User: The target is the bacterial protein ApaG.

Target sequence: MLEKSVTQGIEVEVESFFVPEQSDKNHSRYFFSYRVRISNTSRIPVQLVARSWVITDGHGRTESVEGAGVIGQQPKLRPGEVFEYESFCPLETPTGTMRGSYQMLCLESGDNFQAEIPSFFLVEPSSFH

Starting minibinder sequence: MRRLGNMTDEELRAEARRLLAEHPDDVDELLNDVRSSVDQGPVEDAWYYRDLAKAIVEVLEER

Predicted structure:
């Protein structure tokens, strides 16, 4: 299911997938990918400068990850522009969740704000039984 | 040349101890950097960095 959030005209859409070829159920290795689409529907040019993620596994264990950019990039988004990327989340459980934010720099004012990343589930298909 | 994605549990713990010894005053930053490498590196290295992060935590918990 595609999840969406909007913060100050910055839309963040996320979709996740289970990746069987990178997983190994016999060793509790569940590999997920997620695709992100970031759209600037505001009138202000922005730059994505950092990411913050909170990852929770099926046992309720939580990890926080913070880092510069996404996939080695700090994309600039002028009004109407879109940036898409894909990344990964390996878990020891067949289910989990991710949520977070992007730190956005308003290129004209120098102000920062956090664009919300919608919470989404990571689910291995056979866990629906 | 280091081999990624194929280390044994003993090799991972040895690497974790080496990294902790090299970073005695910045353990939280080290752990964040290793966890951050999971989603910034190539897909074939993702399990290695996740396993390494887990090994770092396990070594810290033994102290």
């Amino acid at each position: 299911m595609l999840e969406k959030s909007v913060t100050q005209g910055i839309e963040v859409e996320v979709e996740s997938f289970f990746v069987p070829e990178q997983s190994d159920k016999n060793h509790s290795r569940y590999f997920f990918s997620y695709r992100v689409r970031i759209s600037n529907t505001s009138r202000i040019p922005v730059q994505l400068v950092a990411r913050s993620w909170v990852i929770t596994d099926g046992h309720g264990r939580t990890e926080s990850v913070e880092g510069a950019g996404v996939i080695g990039q700090q994309p600039k988004l002028r009004p109407g522009e879109v940036f898409e990327y894909e990344s990964f989340c390996p878990l020891e459980t067949p289910t989990g969740t991710m949520r977070g934010s992007y730190q956005m720099l308003c290129l004209e004012s120098g102000d920062n704000f956090q664009a919300e990343i919608p919470s989404f589930f990571l689910v291995e298909p056979s866990s629906f039984h | 040349m280091r081999r990624l994605g194929n280390m044994t549990d003993e090799e991972l713990r040895a690497e974790a101890r080496r990294l902790l010894a090299e970073h005695p005053d910045d353990v939280d930053e080290l752990l964040n950097d290793v966890r951050s490498s999971v989603d910034q590196g190539p897909v074939e290295d993702a399990w290695y960095y996740r396993d390494l992060a887990k090994a770092i935590v396990e070594v810290l918990e033994e102290r």

Every structure and binding outcome here is a computed prediction, not a measurement.

Is Asn32Asp + Gln40Arg + Val43Thr + Arg50Tyr in the binder likely to hurt the interaction?

Model: Yes, predicted binding falls far below that of the starting design, our reference. Binder positions 32 and 40 lose their hydrogen bonds to the target backbone, and Tyr50 cannot keep the salt bridge to target Glu92. Target Arg51 may repel Arg40, but no single mutation can be blamed.

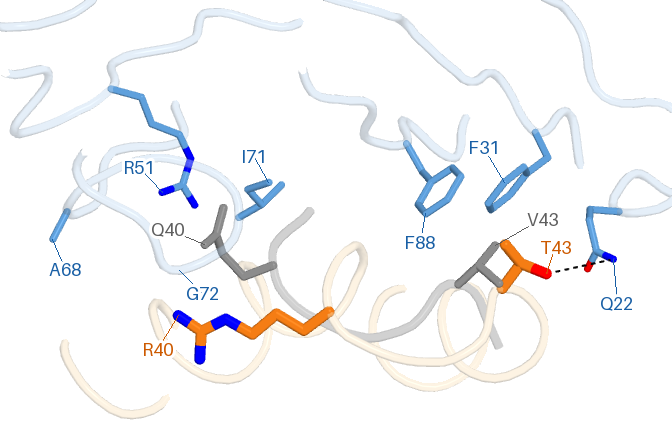
Val43Thr and Gln40Arg near target Phe31, Arg51 and Phe88, with old side chains gray, new ones orange and target residues blue. Here and below, any dashes link polar atoms that lie close in one sampled model; a bond that most other predictions lack is treated as absent in the text.

User: Where does Ala46Leu + Lys54Arg land relative to the reference?

Model: Far below it, with no reliable binding mode predicted. Binder Ala46 rests against target Phe31, and binder Lys54 pairs with target Glu92. Arginine keeps that charge, so leucine's bulk is a plausible suspect.

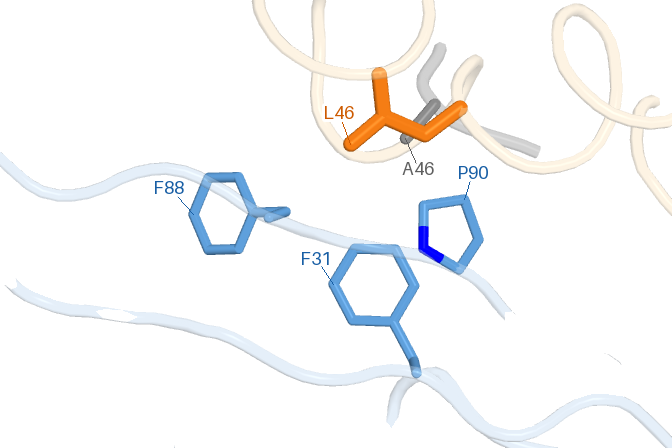
Ala46Leu beside target Phe31, Phe88 and Pro90.

User: Does Asn32Arg + Arg35Tyr + Trp47Tyr + Lys54Phe damage the interface?

Model: Yes, predicted binding suffers greatly, and the mutant's placement is uncertain. It removes the charges that pair with target Glu63 and Glu92 and shrinks the ring lying against target Phe31 and Pro90, any of which could matter.

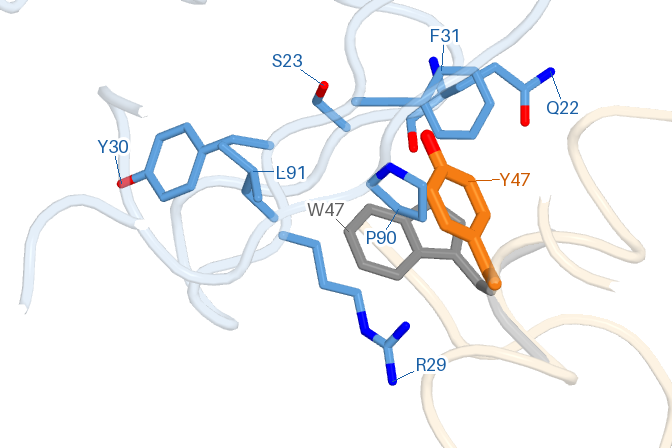
Trp47Tyr overlaid on the reference pose, near target Arg29, Phe31 and Pro90.

User: Should Asn32Asp + Gln40Arg + Val43Thr + Arg50Gln bind worse than the reference?

Model: Yes, it is predicted to be far worse, without a convincing complex. It differs from the first mutant only at binder position 50, where glutamine, like tyrosine, lacks the charge to pair with target Glu92.

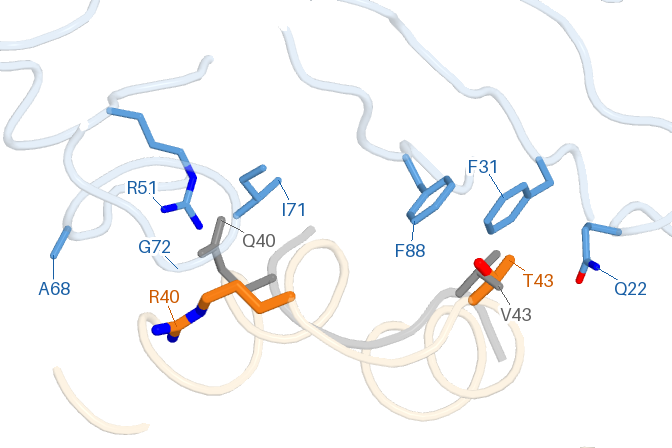
Val43Thr and Gln40Arg near target Gln22, Arg51 and Gly72.

User: How does binding shift, if at all, with Trp47Glu?

Model: Predicted binding shifts sharply downward, leaving no dependable pose. Trp47, on the binder's third helix, hydrogen-bonds to the backbone of target Gln22 and nestles among target Arg29, Tyr30, Phe31, Pro90 and Leu91. A small, charged glutamate presumably cannot replace that broad aromatic surface.

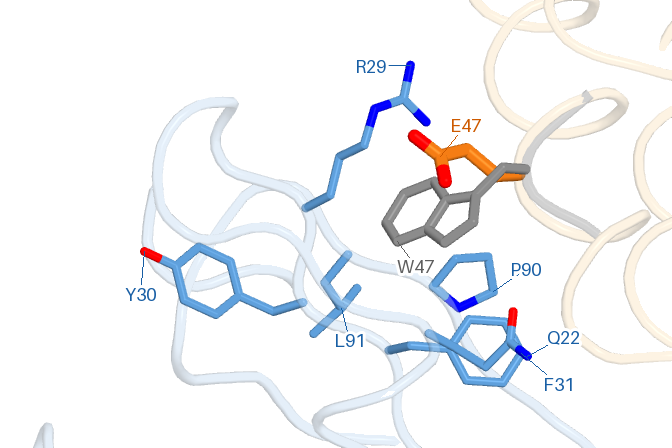
Trp47Glu overlaid on the reference pose, among target Gln22, Phe31 and Pro90.

User: Is binding preserved with Ala21Glu + Arg35Tyr + Ser36Ala + Ile56Leu?

Model: No, it is predicted to be reduced. On the binder's second helix, Tyr35 touches target Glu63 without the former salt bridge, and Ala36 keeps only the backbone hydrogen bond to target Arg51. Binder positions 21 and 56 have no lasting target contact.

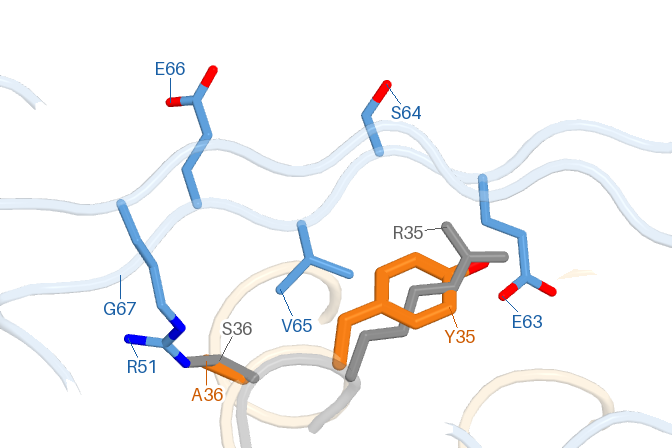
Ser36Ala and Arg35Tyr near target Arg51 and Glu63.

User: Is Arg35Tyr + Ser36Glu + Val38Ala + Asp51Glu likely to hurt?

Model: Yes, severely, and no clear binding mode is predicted. In the reference, these binder positions contact target Glu63, Arg51, Pro90 and Arg29, respectively. Their separate effects cannot be untangled.

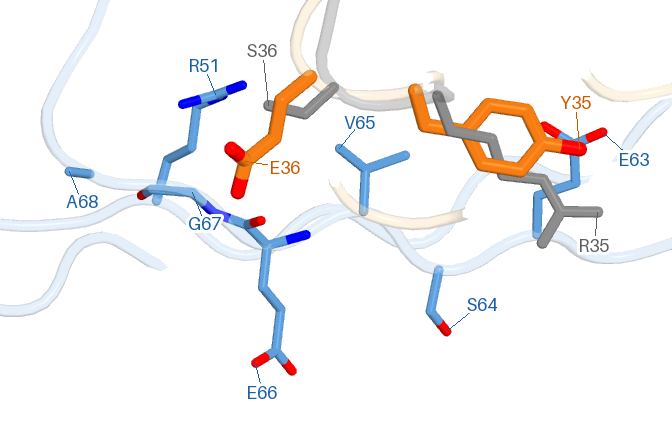
Ser36Glu and Arg35Tyr overlaid on the reference pose, near target Arg51 and Glu63.

User: Where does Gln40Ala + Arg50Ala + Asp51Ala + Lys54Arg land?

Model: Below the reference in predicted binding. The alanines give up a hydrogen bond to target Gly72 and salt bridges to target Glu92 and Arg29. Binder Arg54 still pairs with Glu92 but approaches the target's similarly charged Arg61.

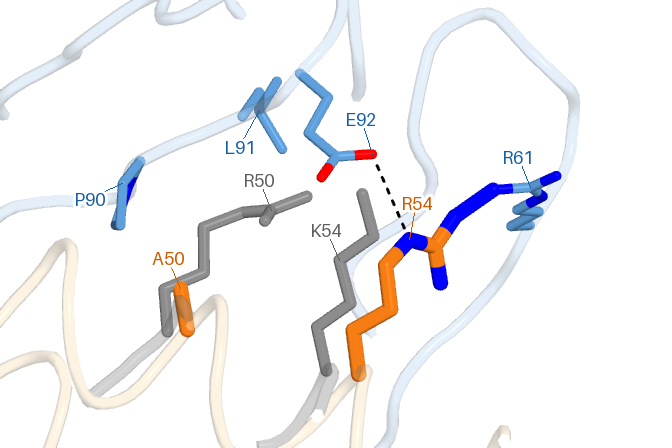
Arg50Ala and Lys54Arg near target Arg61, Pro90 and Glu92.

User: Does Arg35Phe + Asp39Met + Val43Ser + Ala46Glu damage the interface?

Model: Yes, predicted binding suffers badly, and no trustworthy pose emerges. Binder Val43 and Ala46 normally lean on target Phe31, which may disfavor polar replacements. The charges pairing with target Glu63 and Arg51 also disappear.

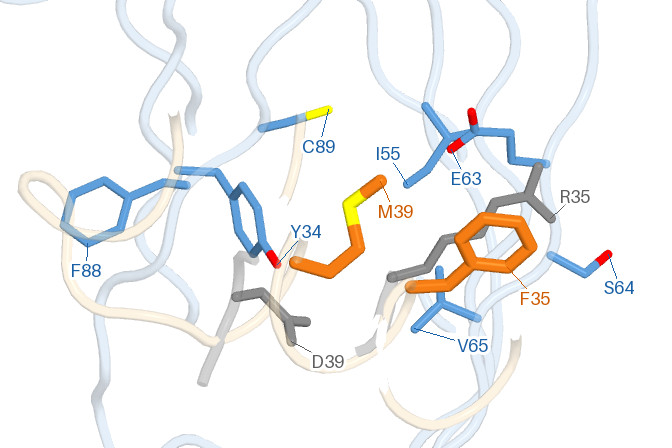
Arg35Phe and Asp39Met overlaid on the reference pose, near target Ile55, Glu63 and Val65.

User: Should Asp39Met alone bind worse than the reference?

Model: No, it is predicted to bind better and becomes the reference. Binder position 39 trades its salt bridge with target Arg51 for packing against target Trp53, Ile55 and Val65, keeping its backbone hydrogen bond to target Ser87. Covering this hydrophobic patch apparently outweighs losing both the bridge and binder Ser36's backbone bond to Arg51. The previous mutant masked this benefit.

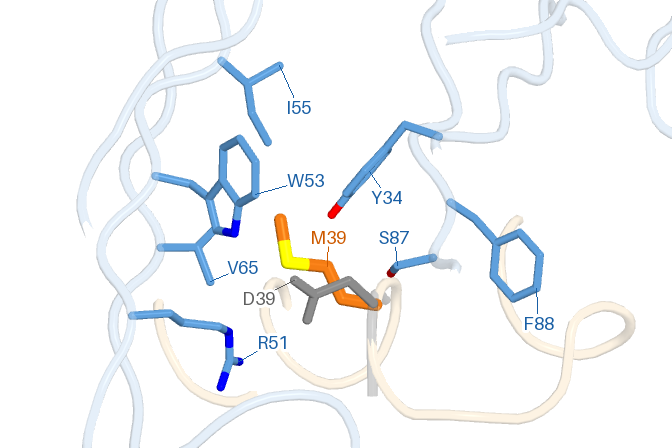
Asp39Met among target Arg51, Trp53, Ile55 and Val65.

User: How does binding shift with Gln40Glu + Arg50His?

Model: It is predicted to shift upward, and both mutations carry forward. Binder Gln40 touched target Arg51 and bonded to Gly72. Glu40 instead forms a salt bridge with Arg51, packs against target Val70 and Ile71, and hydrogen-bonds to the latter's backbone. Binder Arg50, which in the reference pairs with target Glu63, gives way to a histidine hydrogen-bonded to target Glu92. Either mutation may contribute.

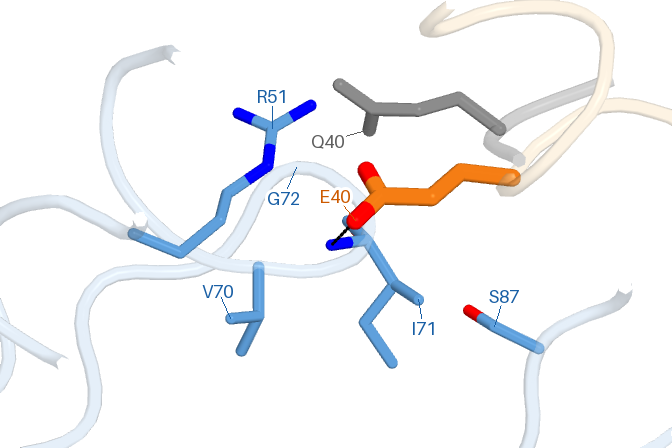
Gln40Glu beside target Arg51, Val70 and Ile71.

User: Is binding preserved with Asn6Gly + Leu12Ala + Val27Asp + Val38Ala?

Model: Preserved and improved in the prediction, making this the reference. Binder positions 6, 12 and 27 make no stable target contact, and Ala38 only grazes target Pro90, where valine packed. Elsewhere, binder Leu4 gains contact with target Gln22 and Ser23, and binder Glu40 with target Arg51. The binder may settle differently, but the mutated residues' contacts don't explain the gain.

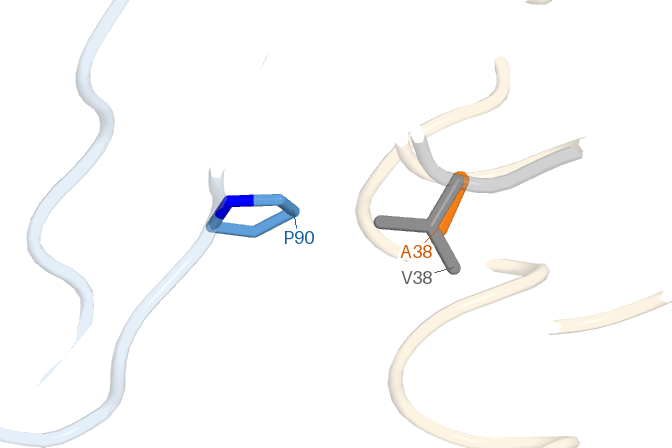
Val38Ala beside target Pro90.

User: Is Met1Tyr + Glu40Lys + Ala46Asp + Lys54Arg likely to hurt?

Model: Yes, predicted binding drops steeply and the binder moves. Its Lys40 loses the contacts with target Arg51, Val70 and Ile71, while its Asp46 puts a charge against target Phe31, both plausibly costly. Binder Arg35 also loses its bridge to target Glu63.

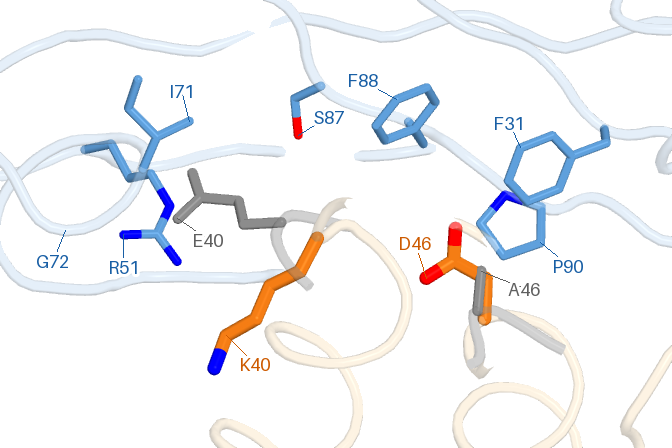
Glu40Lys and Ala46Asp near target Phe31, Arg51 and Ile71.

User: Where does Ala38His + Glu40Met + Val43Ser + Ala46Leu land?

Model: Far below the reference in predicted binding. Binder Met40 lets go of target Arg51, and binder Ser43 leaves target Gln22, Phe31 and Phe88. New contacts from binder His38 and Leu46 to Phe88 apparently cannot compensate.

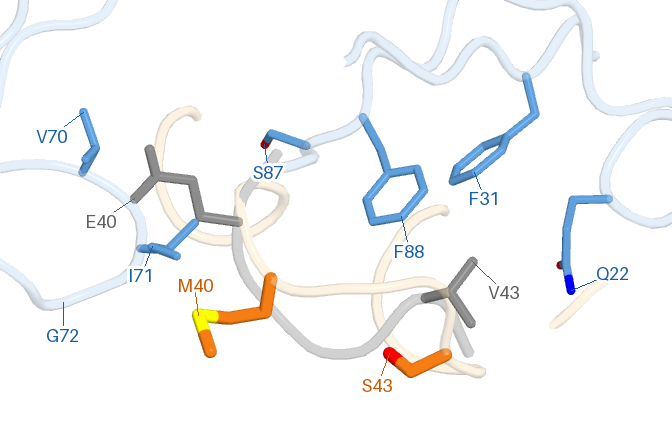
Glu40Met and Val43Ser near target Phe31, Ile71 and Phe88.

User: Does Lys54Asn damage the interface?

Model: No, predicted binding holds about level, and the reference stays. A hydrogen bond replaces the salt bridge to target Glu92, suggesting that binder position 54 needs no charge.

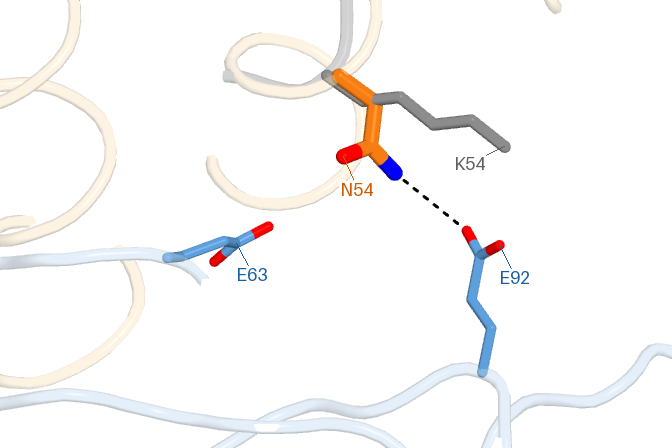
Lys54Asn near target Glu63 and Glu92.

User: Should Met1Lys + Lys54Arg bind worse?

Model: No, it is expected to bind about the same, and neither mutation is kept. Binder position 1 loses only glancing contacts with target His27 and Arg29. Binder Arg54 retains the bridge to target Glu92, though close to target Arg61.

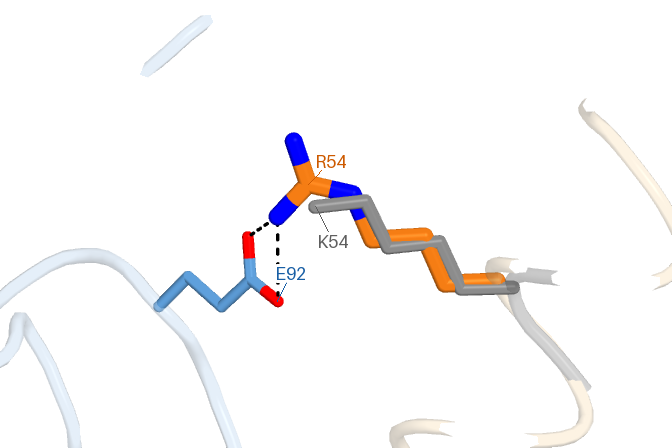
Lys54Arg beside target Glu92.

User: How does binding shift with Arg35Tyr + Glu40Arg?

Model: Far downward, by prediction. The salt bridges to target Glu63 and Arg51 both vanish, and binder Arg40 sits near Arg51, which probably repels it. Binder Met39 also exchanges contact with target Trp53 for Tyr34.

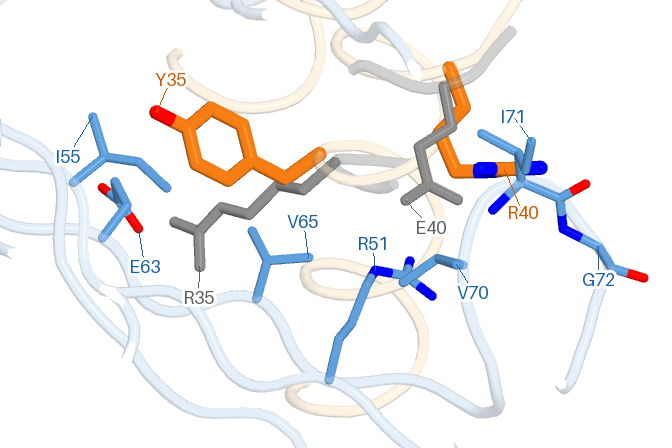
Glu40Arg and Arg35Tyr near target Arg51, Glu63 and Val65.

User: Which design is best overall?

Model: The one carrying Asn6Gly + Leu12Ala + Val27Asp + Val38Ala + Asp39Met + Gln40Glu + Arg50His, predicted to bind far better than the start.

Final sequence: MRRLGGMTDEEARAEARRLLAEHPDDDDELLNDVRSSAMEGPVEDAWYYHDLAKAIVEVLEER

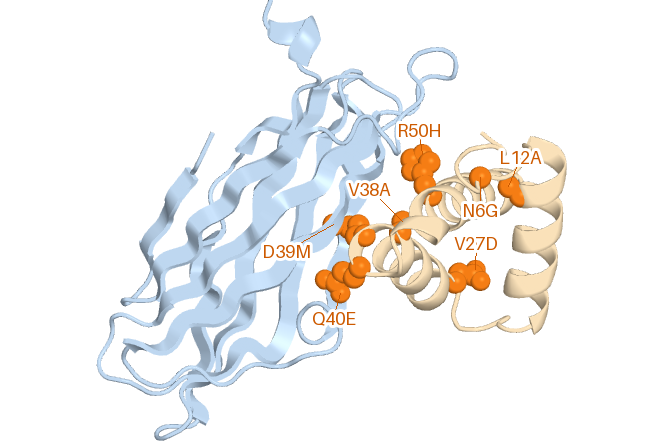
The final complex, with the target pale blue, the binder pale orange and side chains that differ from the start as orange spheres.

User: What does this target want from a binder?

Model: The predictions favor hydrophobic anchors at binder Met39, against target Trp53, Ile55 and Val65, and binder Trp47, against the target surface around Phe31 and Pro90. Single mutations support both.

Evidence from combined mutations favors small nonpolar binder residues, Val43 and Ala46, beside target Phe31. It also favors complementary polar partners: binder Glu40 and Ser36 for target Arg51, binder Arg35 for target Glu63, binder Asp51 for target Arg29, and binder His50 for target Glu92. Binder position 54 tolerates lysine, arginine or asparagine.

The predictions argue against replacing the binder's Trp47 and, less certainly, against a positive charge at 40, aromatics at 35, polar residues at 43, and bulky or acidic ones at 46.